# Reading a nanobody interface with TusC

Target, the sulfurtransferase complex subunit TusC from Methylococcaceae: MIKNFLFVMSQAPHDGAGVQETLDIILTTAAFDQSVSLLFLDDGVLQLHQRQQSEKVGLKDTAAIFQALQIYDVHEYFVESESLQHRGLKPGNLILPVQEVYRKDINALMRRFDRVISA

Starting binder, a 126-residue nanobody: QVQLVESGGGLVQAGDSLRLSCAASGRTSSGDIIAWFRQAPGKEREFVAAIDLRDGDTYYADSVRGRFTISKDNAKNTVNLRMNSLKSEDTAIYYCAAVLFVSEDEPGRASAYKYWGQGTQVTVSS

Predicted structure:
């Protein structure tokens, strides 16, 4: 039976090696024929901003991340609207095509999944 | 990726019944919300009915409540819309749509649905 996984990204991209390890776990889970979705909350929304490092490096990393997610059939990207608003970010400026979800609905979203993993 | 294929549309007379089916392929749909929308010429796409495949809850537009029934066919793994007591006002292209999450307050908000079928024509003549 296929399980639905939700990976919750809540920390900024400079939190140790977490970004790379999280991506590896996400792609490994998807490679084992599981349904994987991503949710970005709090400082985690900063992982979606194109200018996390030097512009040239950030643009290159952005394209590689999106390509990997697409190859592994990971297509559902959620973001908490309030987390974007508090940080002055807009959906059009993000590296992934996200679906915004209001804070009041985050618990209902999480309940759609068999496994919720904090990353 | 989810692909949706509608079937069962056609030409019927007022008062008749018709059954539409929606087959989903790709990622399993056991956690999805599946809905039917319809669009008549010159009108905006209108919510008809939805079923939450996780808990079986169903939702209906007021215009079809009591006449239409949405259900899951576990044997065929389809979502069906049985339309009874059809009226000329029911003439439209009927679309199956799917999404992993939509607010419980607005299960009929078309902009929340990510995957759409190509539609099947239902025509109800007087």
């Amino acid at each position: 039976m296929i399980k639905n996984f939700l990976f919750v990204m809540s920390q900024a991209p400079h939190d140790g090696a977490g970004v790379q390890e999280t991506l590896d776990i996400i792609l490994t889970t998807a490679a084992f024929d599981q349904s994987v979705s991503l949710l970005f909350l709090d400082d985690g929304v900063l992982q979606l901003h194109q200018r996390q490092q030097s512009e040239k490096v950030g643009l290159k990393d952005t394209a590689a991340i999106f390509q990997a997610l697409q190859i592994y059939d990971v297509h559902e990207y959620f973001v908490e609207s309030e987390s974007l608003q508090h940080r002055g970010l807009k959906p059009g400026n993000l590296i992934l095509p996200v679906q915004e979800v209001y804070r009041k609905d985050i618990n209902a979203l999480m309940r759609r999944f068999d496994r919720v993993i904090s990353a | 990726q989810v692909q949706l294929v509608e079937s069962g549309g056609g030409l019927v007379q007022a008062g008749d019944s018709l059954r539409l089916s929606c087959a989903a392929s790709g990622r399993t749909s056991s956690g999805d919300i599946i809905a039917w929308f319809r669009q008549a010429p010159g009108k905006e796409r209108e919510f008809v009915a939805a079923i939450d495949l996780r808990d079986g809850d169903t939702y209906y537009a007021d215009s079809v409540r009591g006449r239409f029934t949405i259900s899951k066919d576990n044997a065929k793994n389809t979502v069906n819309l049985r339309m009874n007591s059809l009226k000329s006002e029911d003439t439209a292209i009927y679309y199956c749509a799917a999404v992993l999450f939509v607010s419980e307050d607005e299960p009929g908000r078309a902009s929340a649905y990510k995957y759409w079928g190509q539609g099947t024509q239902v025509t109800v003549s007087s």

The target site combined a helical face (including K104, D105, R111 and R112), neighbouring strands (E76, F78) and loops (D73, H75, F113). Numbering runs sequentially along each chain, not by an antibody scheme.

All structures and binding changes here were computed, and none was confirmed by measurement. Mutations always refer to the binder.

## 1. R27K and R54H

R27, in CDR1, rested against target S35. R54, in CDR2, lay on target R112 and hydrogen-bonded to the backbone of R111 and R112.

For this candidate, binding probably stayed about the same, so the starting design remained the running best. K27 touched target D73, while H54 kept the R112 packing and the R111 bond, perhaps preserving enough of arginine's role.

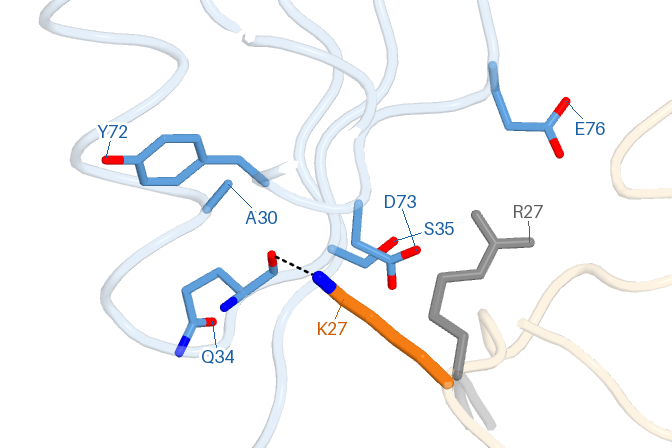
R27K near target S35 and D73, with the old side chain gray, the new one orange and target residues blue. Dashes in these pictures mark polar contacts in a single prediction; the text goes by what most predictions agree on, which may be fewer bonds.

## 2. D32G and S103P

D32, in CDR1, only grazed target R112, and S103, in CDR3, brushed target K104 and D105.

Binding was expected to increase, and both mutations were carried forward. P103 packed against target D105, although binder I33 lost its contact with target R112 and binder D105 its salt bridge to target K104. Proline may have stiffened CDR3, but neither mutation was tested alone.

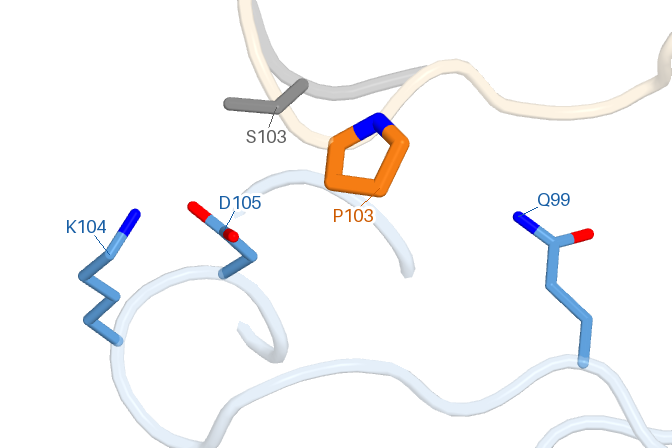
S103P beside target Q99, K104 and D105.

## 3. G31I and D105Y

The backbone of G31, in CDR1, hydrogen-bonded to target R112. Binder D105, in CDR3, now had no steady partner.

I'd call this pair a predicted winner, and it became the running best. Y105 lay against target K104 and D105, hydrogen-bonding to the latter, as suits an aromatic ring with a polar tip. I31 made no lasting contact, but neighbouring S30 gained a hydrogen bond to target E76. Either mutation could have been responsible.

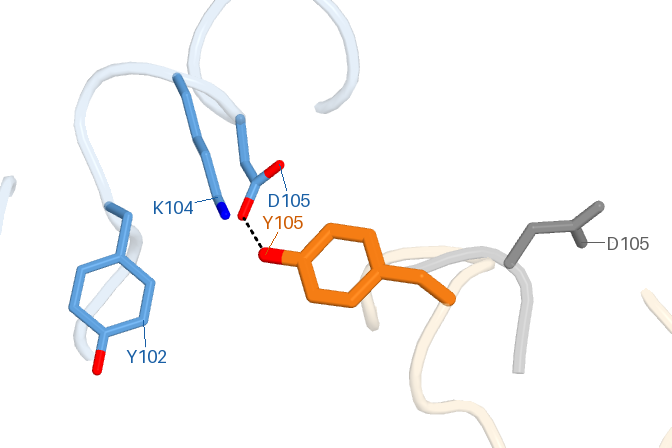
D105Y beside target Y102, K104 and D105.

## 4. R54S and K114R

R54 lay on target R112, close to its like charge, and bonded to its backbone. K114, in CDR3, made a salt bridge with target E76 and a hydrogen bond to the H75 backbone.

Binding probably deteriorated sharply, and the pair was dropped. R114 kept both of lysine's interactions, but S54 hardly reached target R112, and binder S30 lost target E76. This candidate alone could not apportion the damage.

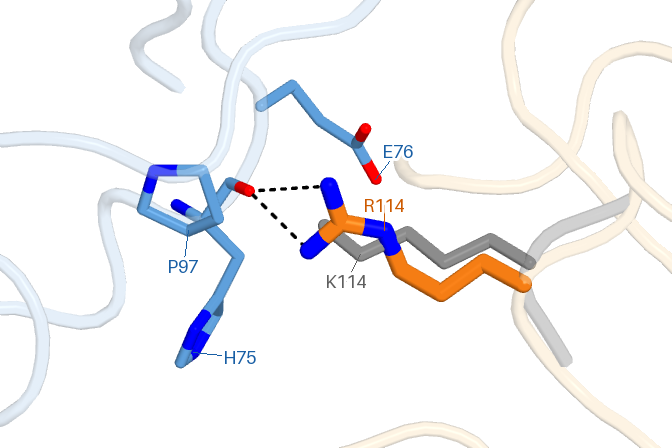
K114R near target H75 and E76.

## 5. R27N and R54D

R27 now formed a salt bridge with target D73, while R54 still lay along target R112.

Binding was expected to fall far below the running best. No reliable pose emerged, so there were no new contacts to interpret. Aspartate near an arginine looks attractive on paper, but did not rescue this pair.

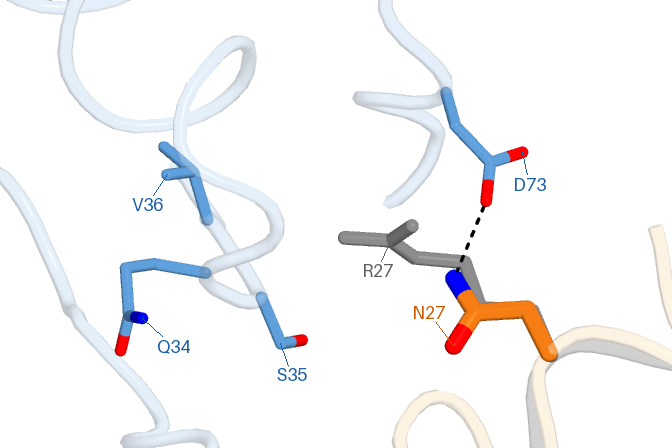
R27N near target S35 and D73.

## 6. P107R

P107, in CDR3, had no steady contact with the target.

I'd call P107R a predicted winner, and it was kept. R107 made no steady contact either, but the backbone of binder G32 gained a hydrogen bond to target R112. The effect was presumably indirect, perhaps through loop shape.

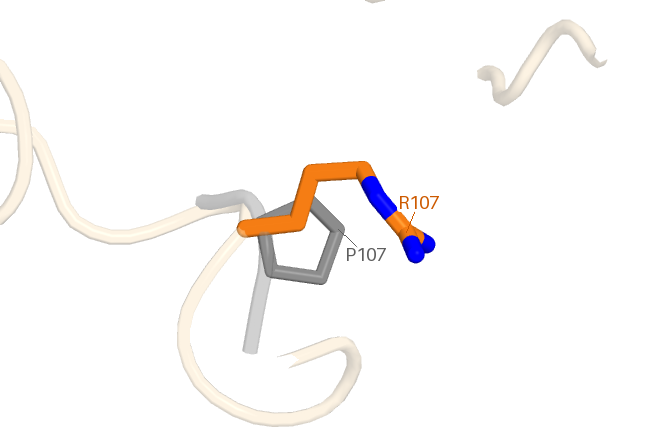
P107R, with no target residue close enough to be drawn.

## 7. S30R

S30, in CDR1, sat against target E76 and hydrogen-bonded to it.

With S30R, binding probably deteriorated, so serine stayed. Arginine formed a salt bridge with target D73 and touched H75 and E76, but lost the hydrogen bond. A long side chain may have fitted poorly here despite its complementary charge.

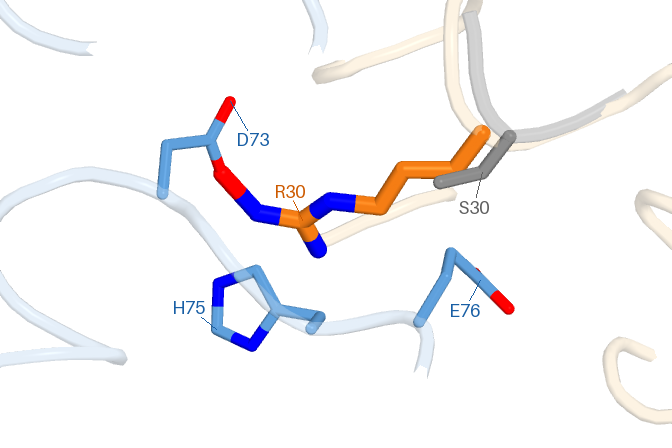
S30R among target D73, H75 and E76.

## 8. D52E and L100Y

D52, in CDR2, formed a salt bridge with target R112. L100, in CDR3, nestled against target E76, F78 and F113.

Binding was expected to decrease greatly, and neither mutation was kept. E52 retained the salt bridge, but Y100 lost target F78, and binder G32 lost its bond to target R112. Either larger side chain might have disturbed the fit.

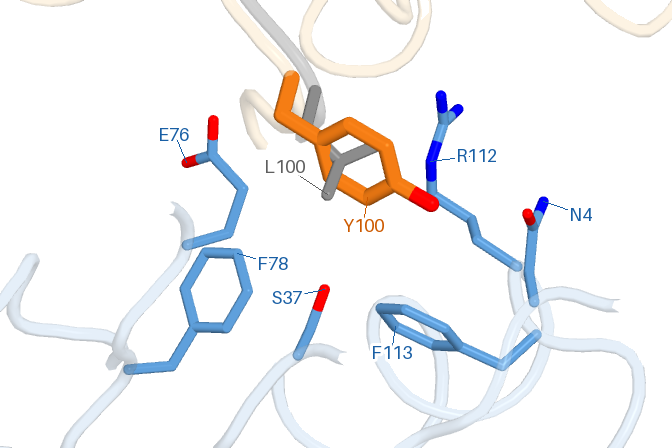
L100Y near target E76, F78 and F113.

## 9. L100I

This candidate changed only L100, the leucine against target E76, F78 and F113.

I'd call L100I a predicted loser, so leucine stayed. Isoleucine touched the same three residues, though binder F101 lost contact with target V101. Side-chain shape may have mattered, but the contacts offered little explanation.

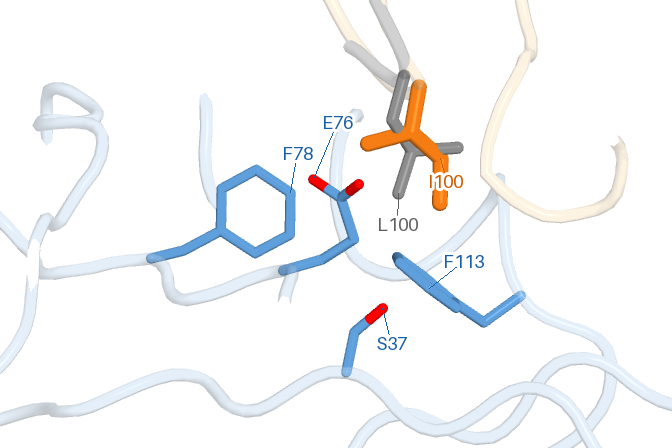
L100I against target E76, F78 and F113.

## 10. S30D and D52N

S30 hydrogen-bonded to target E76, and D52 paired with target R112.

For this candidate, binding probably deteriorated severely, and it was set aside. D30 placed a negative charge beside target E76, while uncharged N52 scarcely met R112. Repulsion and the lost salt bridge could both have contributed.

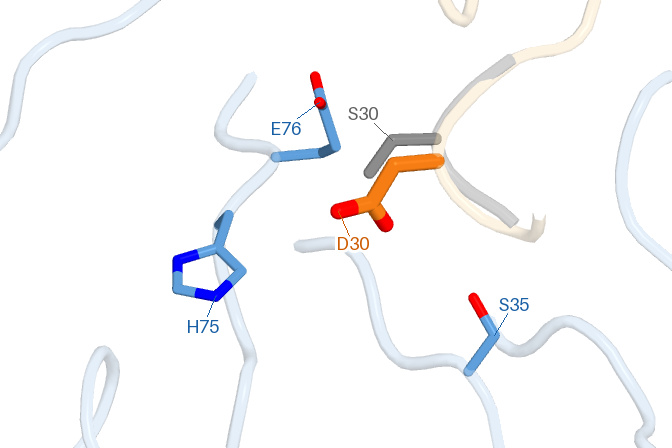
S30D near target S35, H75 and E76.

## 11. R54S

Here R54, which lay on target R112 and bonded to the R111 backbone, was changed alone.

Binding was expected to stay level with the running best, which was retained. Serine made only glancing contact with target R112, and binder L100 gained a backbone bond to that residue. R54 therefore seemed dispensable. This cast suspicion on K114R in candidate 4, although that design lacked P107R.

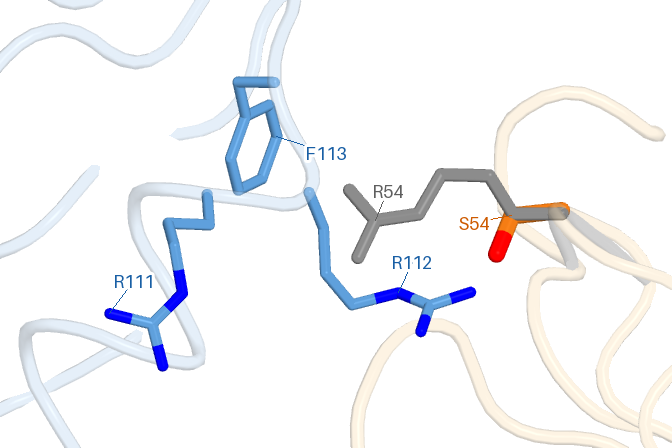
R54S near target R111, R112 and F113.

## 12. S30A and L100V

S30 bonded to target E76, and L100 contacted target E76, F78 and F113.

I'd call this pair neutral for predicted binding, and it was not adopted. A30 lost target E76 and V100 lost F113, but binder S29 gained contacts with target I2 and N4, and binder Q1 with target D73. These may have compensated, so valine's own effect remained unknown.

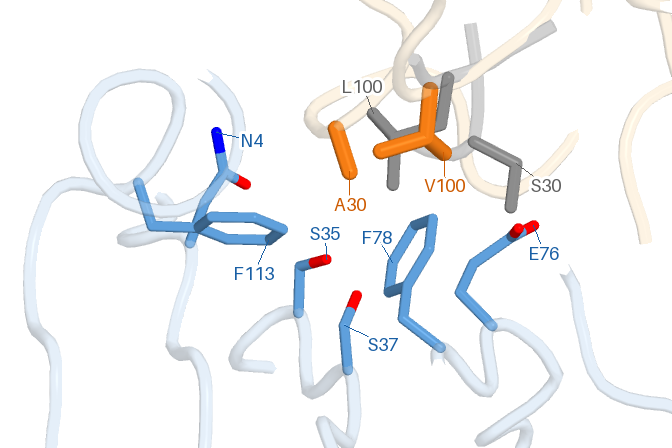
L100V and S30A near target N4, E76, F78 and F113.

## 13. P103R

P103 rested against target D105.

With P103R, binding probably deteriorated, and proline stayed. Arginine touched target D105 without forming a salt bridge, and binder G32 lost its bond to target R112. Proline's rigidity may have been worth more than an opposite charge.

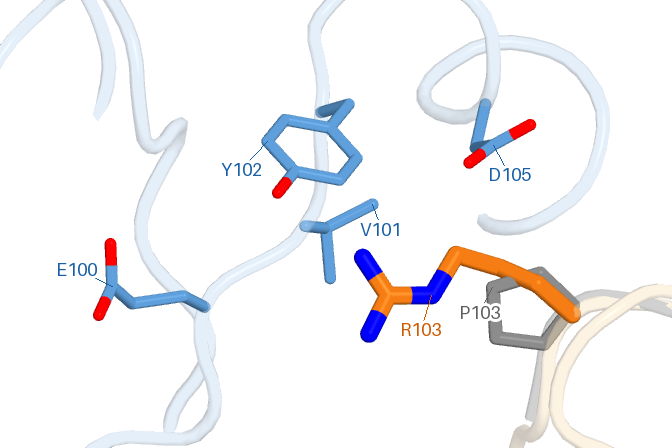
P103R near target Y102 and D105.

## 14. D52R and R54Y

D52 held its salt bridge to target R112, with R54 lying against the same residue.

Binding was expected to decrease steeply, and the running best stood. The complex had no trustworthy pose. Since position 54 had tolerated other residues, the charge reversal facing target R112 was the likelier cause.

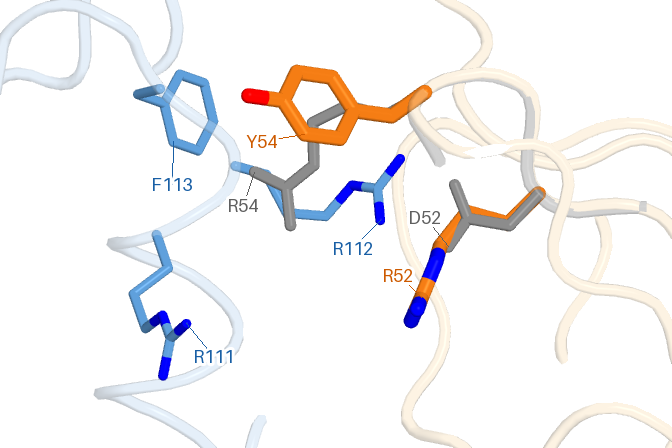
R54Y and D52R near target R111, R112 and F113, laid onto the earlier design's pose.

## 15. P103L and Y115R

P103 touched target D105, and Y115, in CDR3, hydrogen-bonded to target E76.

I'd call this pair a heavy predicted loser, and it was discarded. The binder could not be placed with confidence. Losing either proline's constraint or tyrosine's hydrogen bond might have been to blame.

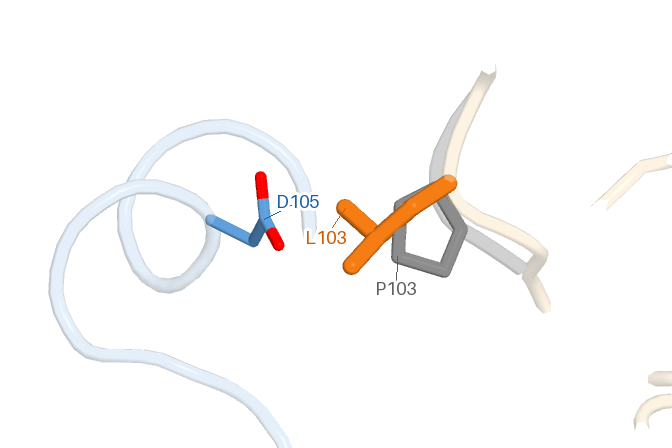
P103L near target D105, laid onto the earlier design's pose.

## 16. L100N

L100, against target E76, F78 and F113, was exchanged for a polar residue of similar size.

Binding probably deteriorated greatly, so leucine stayed again. Asparagine lost target F113, binder K114 lost target H75 and E76, and binder G32 lost target R112. An amide likely suited this aromatic patch poorly, unsettling the surrounding interface.

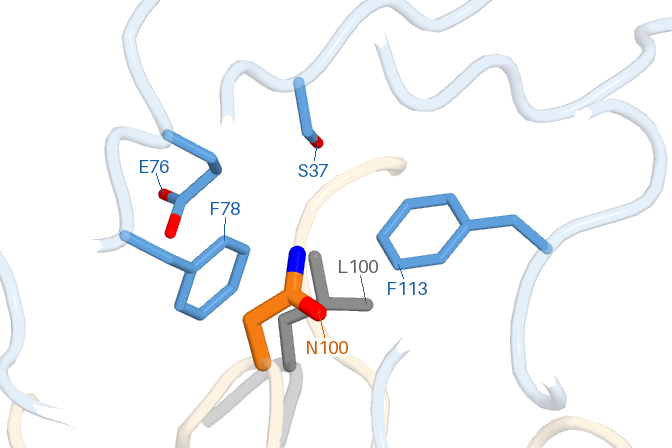
L100N near target E76, F78 and F113.

## 17. R54K and Y105D

R54 contacted target R111 and R112, while Y105 lay on target K104 and D105.

Binding was expected to stay about level, leaving the running best in place. K54 still touched target R112. Binder D105 made a salt bridge with target K104 but sat near target D105, so attraction and repulsion may have offset each other. Tyrosine did not appear essential.

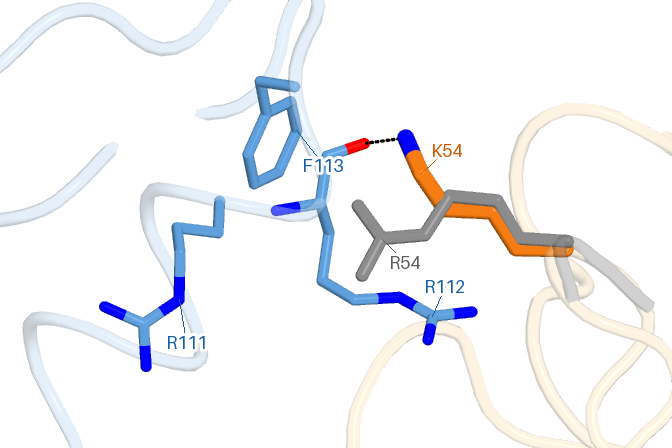
R54K near target R111, R112 and F113.

## What TusC wants from a binder

Candidate 6 was the overall best, carrying G31I, D32G, S103P, D105Y and P107R. Its interface was modelled confidently, and its predicted binding was far better than the start's.

Its sequence: QVQLVESGGGLVQAGDSLRLSCAASGRTSSIGIIAWFRQAPGKEREFVAAIDLRDGDTYYADSVRGRFTISKDNAKNTVNLRMNSLKSEDTAIYYCAAVLFVPEYERGRASAYKYWGQGTQVTVSS

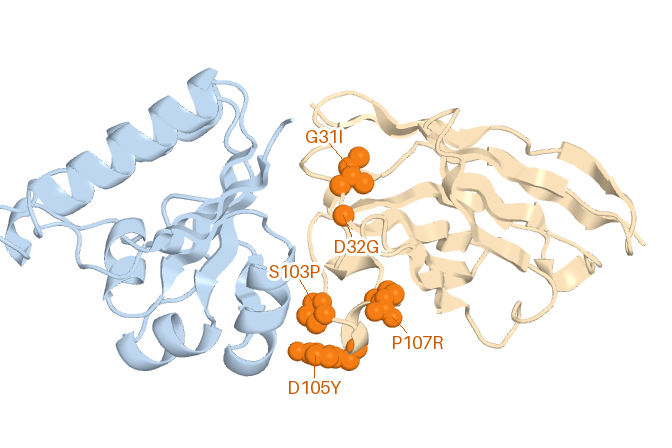
The whole complex, with the target pale blue, the binder pale orange and side chains that differ from the start as orange spheres.

The predictions favored a hydrophobic centre, with binder L100 against target F78 and F113. Beside it, binder F101, never varied, covered target F78, V101, A108, L109 and R112.

Polar contacts surrounded that centre. Target R112 met the acid of binder D52 and the backbone of G32, while target E76 met binder S30, K114 and Y115. Binder R27 paired with target D73. Positions 52, 114 and 115 were changed only in pairs, so their individual importance remained an inference.

The predictions also favored a small uncharged residue at binder position 30, proline at 103 and arginine at 107, while position 54 was permissive. They argued against isoleucine or asparagine at 100, arginine at 30 or 103 and, less directly, losing the acid at 52 or placing one beside target E76.